# An antibody Fv against a zinc-finger domain

The surface this binder covers is a patchwork: cysteine-bearing loops, a short basic stretch, an acidic spot and a run of hydrophobic side chains. It belongs to a transcription factor zinc-finger domain-containing protein from a Gemmatimonadaceae bacterium. Every structure and binding effect here is a computed estimate, and nothing has been measured.

Target: MKSLWSAGDLVASNCPHCRKPVQARFELRTVRMPRSRLSVPNVLVDVCAICENVLGIPSQSIPQLREAGMAK

Starting design: VH: QVQLQQPGAELVKPGASVKMSCKASGYTDKVYIMTWVKQRPGQGLEWIGDILVVDGDTNYNEKFKSKATLTVDTSSSTAYMQLRSLTSEDSAVYYCARHSIRKDSPNYGEIYWGQGTSVTVSS VL: DIVLTQSPVSLAVSLGQRATISCRASESVESFFIDFLYWYQQKPGQAPKLLIYRASTLASGIPARFSGSGSRTDFTLTIHPVEADDVATYYCQQLKSSPVTFGGGTKLEIK

In silico complex, binder last:
Amino acid sequence: MKSLWSAGDLVASNCPHCRKPVQARFELRTVRMPRSRLSVPNVLVDVCAICENVLGIPSQSIPQLREAGMAK
Amino acid sequence: QVQLQQPGAELVKPGASVKMSCKASGYTDKVYIMTWVKQRPGQGLEWIGDILVVDGDTNYNEKFKSKATLTVDTSSSTAYMQLRSLTSEDSAVYYCARHSIRKDSPNYGEIYWGQGTSVTVSS
Amino acid sequence: DIVLTQSPVSLAVSLGQRATISCRASESVESFFIDFLYWYQQKPGQAPKLLIYRASTLASGIPARFSGSGSRTDFTLTIHPVEADDVATYYCQQLKSSPVTFGGGTKLEIK
Repeated sequence: MKSLWSAGDLVASNCPHCRKPVQARFELRTVRMPRSRLSVPNVLVDVCAICENVLGIPSQSIPQLREAGMAK
Repeated sequence: QVQLQQPGAELVKPGASVKMSCKASGYTDKVYIMTWVKQRPGQGLEWIGDILVVDGDTNYNEKFKSKATLTVDTSSSTAYMQLRSLTSEDSAVYYCARHSIRKDSPNYGEIYWGQGTSVTVSS
Repeated sequence: DIVLTQSPVSLAVSLGQRATISCRASESVESFFIDFLYWYQQKPGQAPKLLIYRASTLASGIPARFSGSGSRTDFTLTIHPVEADDVATYYCQQLKSSPVTFGGGTKLEIK
């Protein structure tokens, strides 16, 4: 199991938009927090290689989101 | 604008098969889901299955796995559903619906419906 | 399977008043901050027409008197003010999990 992910890395995932197993690619994206409407740029996330929707946020990115939420 | 063209009616005999089309026009995007839905007269909506157009991958309602086959022809932007071994229980209106799923598409998240094909199975 | 339960089965509302239709899911329809819950209007002899997608987003060309709210398992379609053209059957649909499922429908009438 890989302990750290980097942009460009590939992982098997499941896409709720395509509704099937897909290959996901790690990318830097701006994450918009729905309830607070806070936007956090440059967050490493995994995206569907077919539809390009964000599928998840790896645990290594959570400290960045927590810090951004505290700074607002 | 999305337009989905379905034949209006099909009259078929018990035991036969029917293959109906759903032709999309006004699109350049090939990353979408085509969904098929059954509705018998005076009744609710029942999901048959769907197909991811870019690669032809399908999901079927278990109830319809032995009844329906979904295919696409991406060069003509046409999705197809074949129903086999028709009985009176298959008499219904069959809709196709297009779900725009690519994050960057102008209609992202929206679902557009064809007007339906009325299938009548009679002896 | 995610079961969608709509209530009421039918309702009658005076012109200009508010209609409220509930859709309850047997399990969450949310995935990564998106509620895969959709609302449709269907008139006799016509295809379903999308009103609301992803719980609360108004579809293109739909009047602002239609609105959707709720999250995860409990959802509401609101029509205010109700007009004569709103006489129809309304369905919710979830797209989170296969099999895709619909609610049983709610018939709206003018009283």

Binder residues carry H: or L: for the heavy or light chain, and unprefixed residues are the target's. Numbering is sequential along each chain. Each round is compared with the current lead, initially the starting design.

## CDR-H3 and the surrounding loops

Problem: In round 1, what is the verdict on H:R102I + L:I34L + L:S98Y?

Solution: Unfavorable, with much weaker predicted binding. H:Arg102 forms a salt bridge with Glu52, while L:Ile34 and L:Ser98 only graze His17 and Arg19. The variant has no reliable pose, and this round cannot separate the three substitutions.

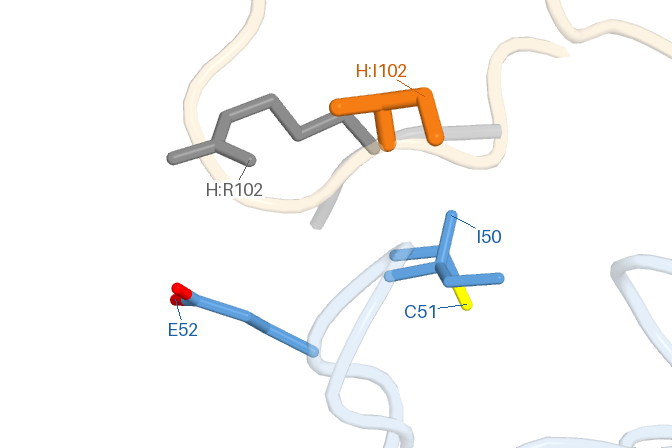
H:R102I beside Ile50, Cys51 and Glu52, with the old side chain gray, the new one orange and target residues blue. Dashes in these pictures mark polar contacts in a single prediction; some don't hold up in repeat predictions, and the text doesn't count them.

Problem: Suppose only improvements are worth making. Does H:R102I alone qualify in round 2?

Solution: It doesn't; predicted binding falls sharply. Again no dependable pose emerges. Isoleucine cannot pair with the carboxylate of Glu52, so that salt bridge is probably an anchor.

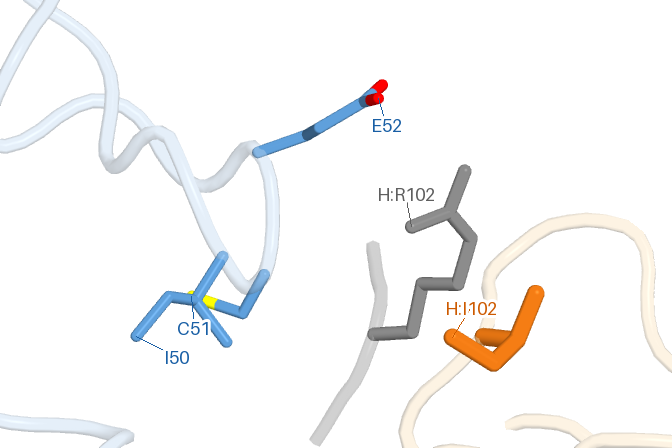
H:R102I laid onto the earlier pose, near Ile50, Cys51 and Glu52.

Problem: What happens to binding with H:I101V in round 3?

Solution: It likely goes down. H:Ile101 rests against His17, Cys18 and Cys51. Valine, one carbon shorter, keeps His17 and the backbone hydrogen bond to Asn53 but loses both cysteines, and H:Leu52 slips off Lys20. The site seems to need isoleucine's reach.

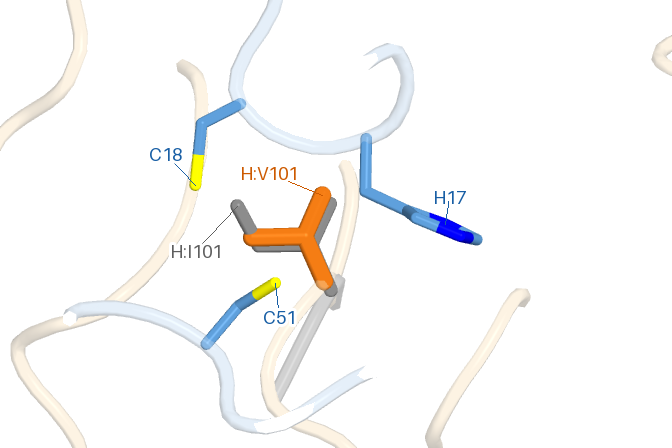
H:I101V with His17, Cys18 and Cys51.

Problem: Does round 4, L:S31V + L:L95Q + L:V100D, leave affinity intact?

Solution: Yes, predicted affinity is about the same, so the lead stands. L:Val31 lies on Pro16 as serine did. Positions L:95 and L:100 previously just brushed Arg19; now L:Gln95 makes a backbone hydrogen bond to it and L:Asp100 a salt bridge, while H:Ile33 also meets it. These added contacts do not explain the flat result.

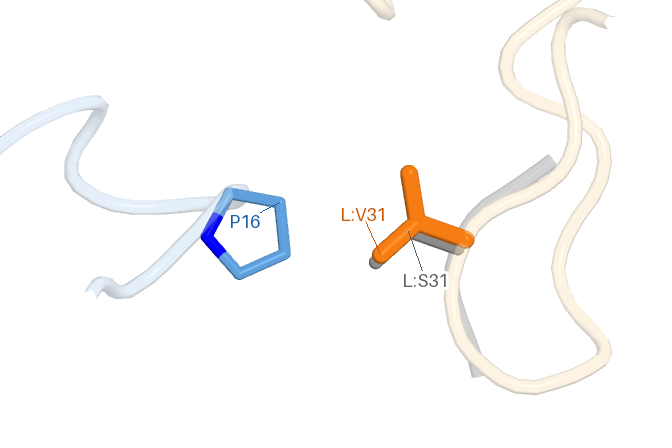
L:S31V next to Pro16.

Problem: Does H:V31H hurt or help in round 5?

Solution: It hurts predicted binding. In CDR-H1, H:Val31 nestles against Ile50 and Cys51, whereas histidine hardly reaches Ile50 and loses Cys51. A compact nonpolar side chain apparently fits better than a polar ring.

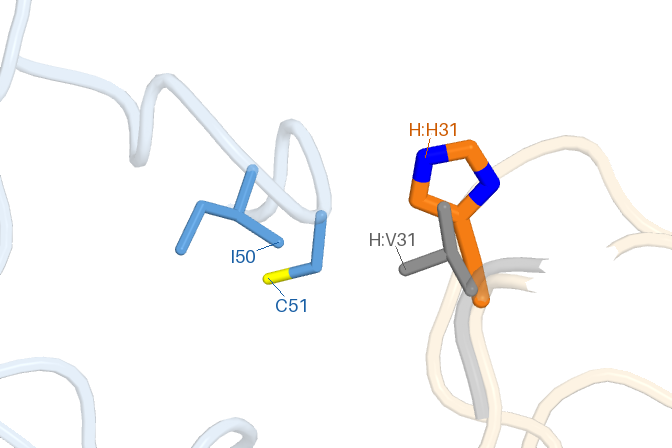
H:V31H beside Ile50 and Cys51.

Problem: Does H:I101E, in round 6, make the association less stable?

Solution: Yes, it is predicted to be far less stable. No credible pose remains. Glutamate would put a charge where isoleucine covers His17 and the two cysteines, probably a costly place to shed water.

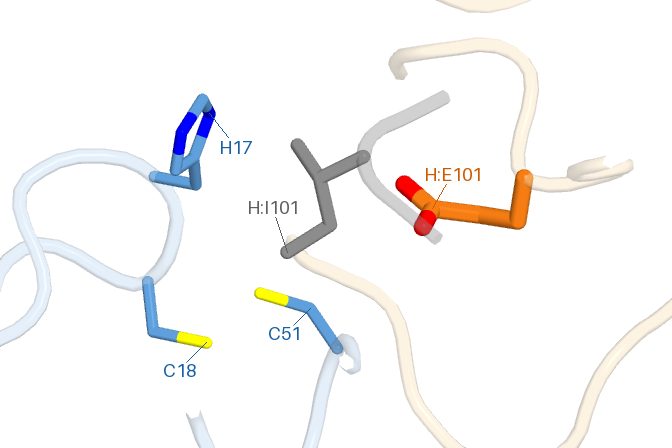
H:I101E laid onto the earlier pose, with His17, Cys18 and Cys51.

## CDR-H2 and the flanking loops

Problem: What is the verdict on H:D50M in round 7?

Solution: Unfavorable: predicted binding is much weaker. H:Asp50 forms a salt bridge with Arg19, and with methionine the complex cannot be placed confidently. The arginine presumably needs its counter-charge here.

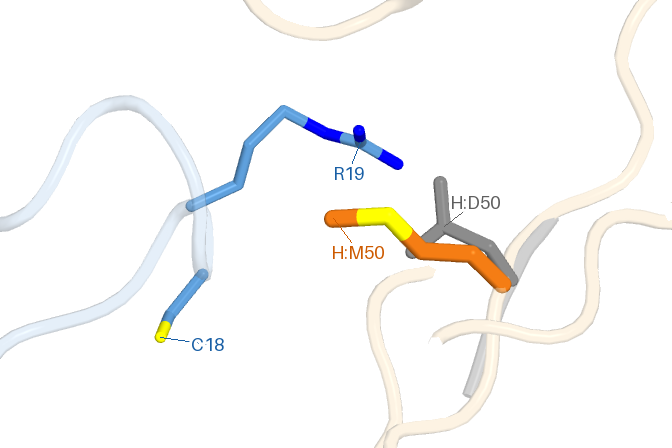
H:D50M laid onto the earlier pose, near Cys18 and Arg19.

Problem: Does round 8, H:V31R + H:L52R + H:Y108P, qualify as an improvement?

Solution: It doesn't; expected binding drops steeply. In the lead, H:Val31 covers Ile50 and Cys51, H:Leu52 touches Cys18, Lys20 and Ile50, and H:Tyr108 lies against Asn53 and hydrogen-bonds to it. The variant has no trustworthy pose. Two charges on nonpolar sites and the loss of tyrosine's hydroxyl could each contribute.

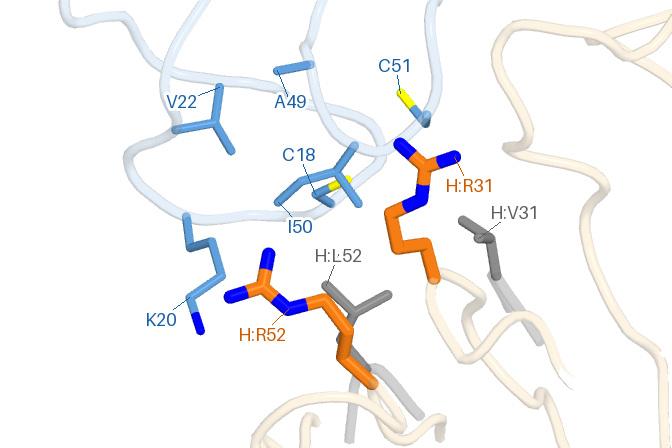
H:L52R and H:V31R among Cys18, Lys20, Ile50 and Cys51.

Problem: What happens to binding with L:F33W in round 9?

Solution: It likely goes up, and this variant becomes the current lead. L:Phe33, in CDR-L1, has no lasting target contact. Tryptophan reaches Val31, Pro34 and Ile57, so its larger ring seems to extend the hydrophobic patch that L:Phe32 already covers.

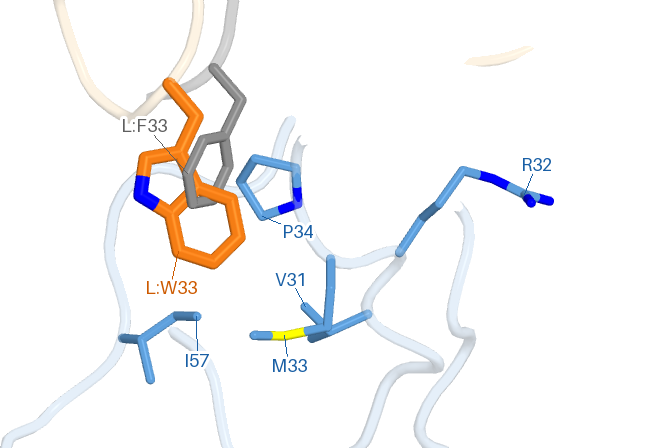
L:F33W with Val31, Met33, Pro34 and Ile57.

Problem: Does H:L52R alone leave affinity intact in round 10?

Solution: No, predicted affinity drops greatly. Leucine's fit against Cys18, Lys20 and Ile50 gives way to an uncertain pose. Arginine probably both disrupts that packing and repels Lys20, which could suffice to explain round 8.

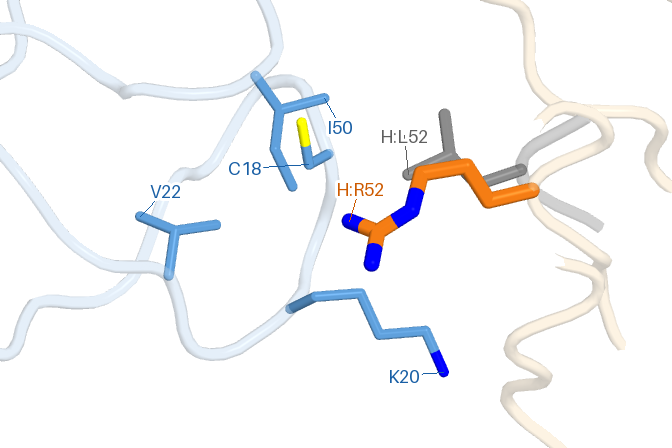
H:L52R near Cys18, Lys20, Val22 and Ile50.

Problem: Does H:D57Y hurt or help in round 11?

Solution: It helps predicted binding and joins the lead. H:Asp57 touches Lys20 and forms a salt bridge with it; tyrosine gives up the bridge but lies across both Lys20 and Pro21. Nearby, H:Asp50 gains packing on Arg19 and H:Leu52 loses Ile50. With H:Asp55 still pairing with Lys20, a ring may be worth more than a second acid.

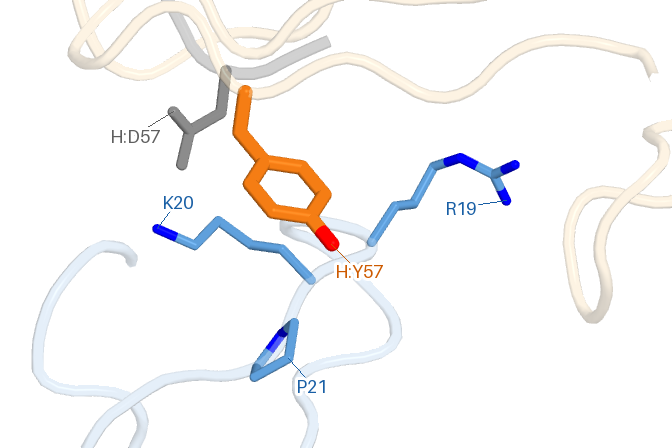
H:D57Y beside Arg19, Lys20 and Pro21.

## Heavy and light loops around His17 and Arg19

Problem: Does round 12, H:Y57D + H:I101V + L:S31D, make the association less stable?

Solution: Yes, much less stable in the prediction. The pose shifts. H:Asp57 touches Lys20 without regaining the salt bridge and loses Pro21, H:Val101 misses both cysteines, and L:Asp31 draws back from Pro16. H:Asp50 also loses its packing on Arg19. Rounds 3 and 11 suggest that both heavy-chain substitutions cost something, but the share of L:S31D is unknown.

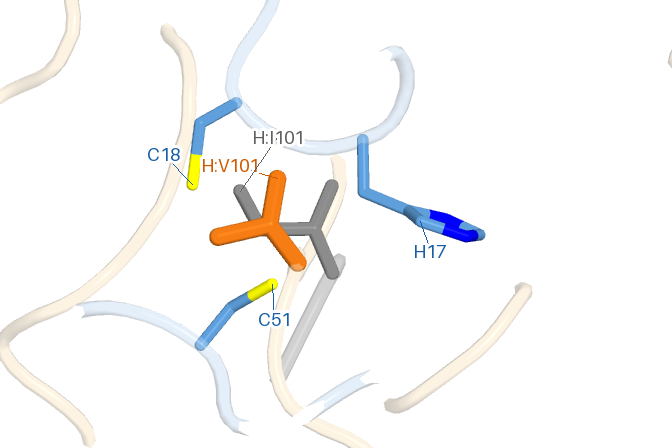
H:I101V against His17, Cys18 and Cys51.

Problem: What is the verdict on H:Y57E + H:I101N + L:R54N in round 13?

Solution: Unfavorable, with a large predicted loss. No pose is convincing. The variant removes the ring over Lys20 and Pro21, puts a polar amide by the cysteines, and replaces L:Arg54, which only skims His17. The first two changes echo earlier losses, though none is isolated here.

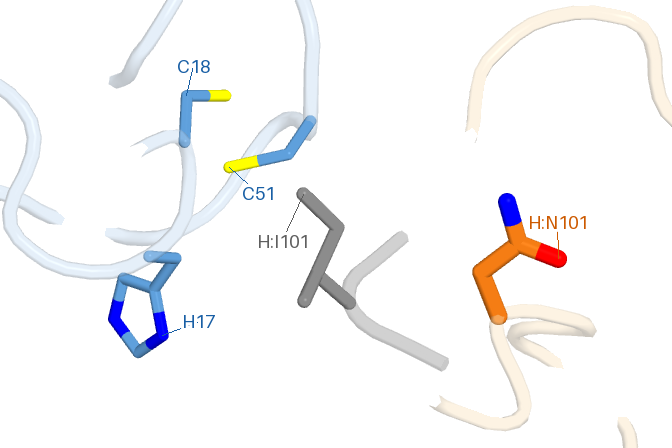
H:I101N laid onto the earlier pose, with His17, Cys18 and Cys51.

Problem: Does round 14, H:D50S + H:L52F + H:N59S, count as an improvement?

Solution: It doesn't; modelled binding is far weaker. H:Ser50 trades the Arg19 salt bridge for a hydrogen bond, and H:Ser59 loses asparagine's bond to the Arg19 backbone. H:Phe52 keeps Cys18 and Lys20 and adds Ile50, but H:Val31 leaves Ile50 and Cys51. Arg19 gains hydrogen bonds from H:Thr35 and H:His99 and packing from H:Ile33, while losing a backbone bond from L:Leu95. As round 7 also hints, neutral partners may not replace the acid, although the blame cannot be divided.

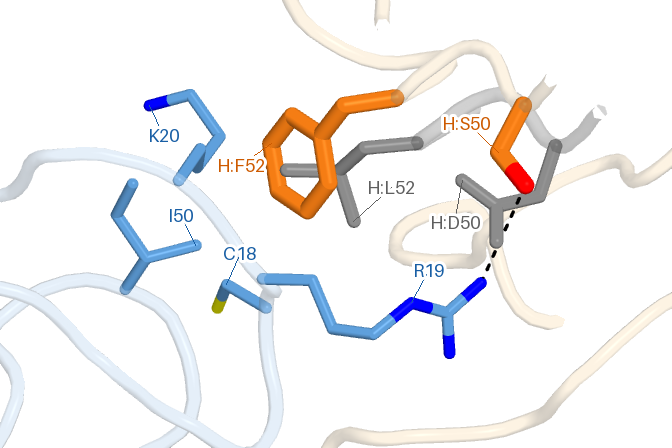
H:L52F and H:D50S with Cys18, Arg19, Lys20 and Ile50.

Problem: What happens to binding with H:I33L + H:D104Y + L:K96L in round 15?

Solution: It likely goes up, and all three substitutions are kept. H:Ile33 touches Cys18, whereas leucine leans on Arg19. H:Asp104 sits near the like-charged Glu52; tyrosine removes that charge and instead lies against Arg29, hydrogen-bonding to it. L:Lys96 has no steady contact, and leucine just grazes Pro16 and Arg19. L:Trp33 loses a contact with Met33. Relieved repulsion and the Arg29 contact are plausible reasons, but no substitution is tested alone.

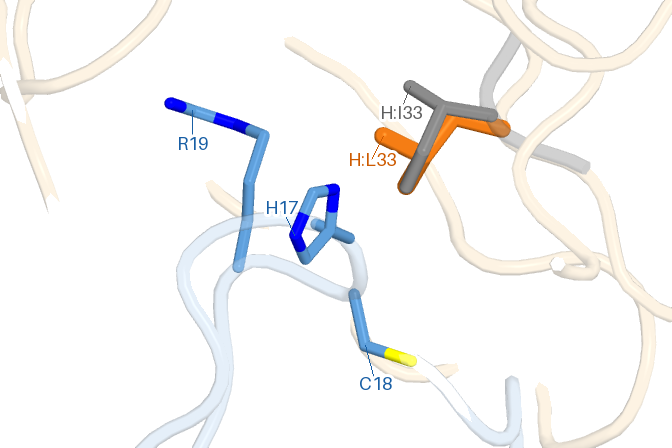
H:I33L near His17, Cys18 and Arg19.

## The whole interface

The round 15 variant is the best overall, carrying H:I33L + H:D57Y + H:D104Y + L:F33W + L:K96L. Its modelled interface is confident, and its predicted binding is far better than the starting design's.

Final design: VH: QVQLQQPGAELVKPGASVKMSCKASGYTDKVYLMTWVKQRPGQGLEWIGDILVVDGYTNYNEKFKSKATLTVDTSSSTAYMQLRSLTSEDSAVYYCARHSIRKYSPNYGEIYWGQGTSVTVSS VL: DIVLTQSPVSLAVSLGQRATISCRASESVESFWIDFLYWYQQKPGQAPKLLIYRASTLASGIPARFSGSGSRTDFTLTIHPVEADDVATYYCQQLLSSPVTFGGGTKLEIK

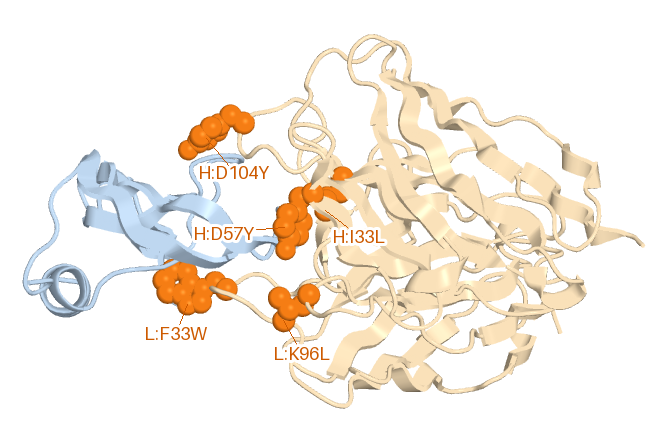
The final complex, with the target pale blue, the binder pale orange and the side chains that differ from the start as orange spheres.

The predictions favor two charge pairs, H:Asp50 with Arg19 and H:Arg102 with Glu52. Around the cysteines they favor well-fitted aliphatic side chains: H:Ile101, H:Val31 and H:Leu52. At the edges they favor aromatics, with L:Trp33 on Val31, Pro34 and Ile57, H:Tyr57 on Lys20 and Pro21 and, less certainly, H:Tyr104 on Arg29. H:Asp55, H:Lys103, L:Phe32 and L:Phe36 also contact the target but are never varied.

They disfavor removing either charge pair, shortening H:Ile101, and putting charged or polar groups on the cysteine patch, especially a positive charge beside Lys20. Extra polar contacts to Arg19 do not in themselves promise stronger predicted binding.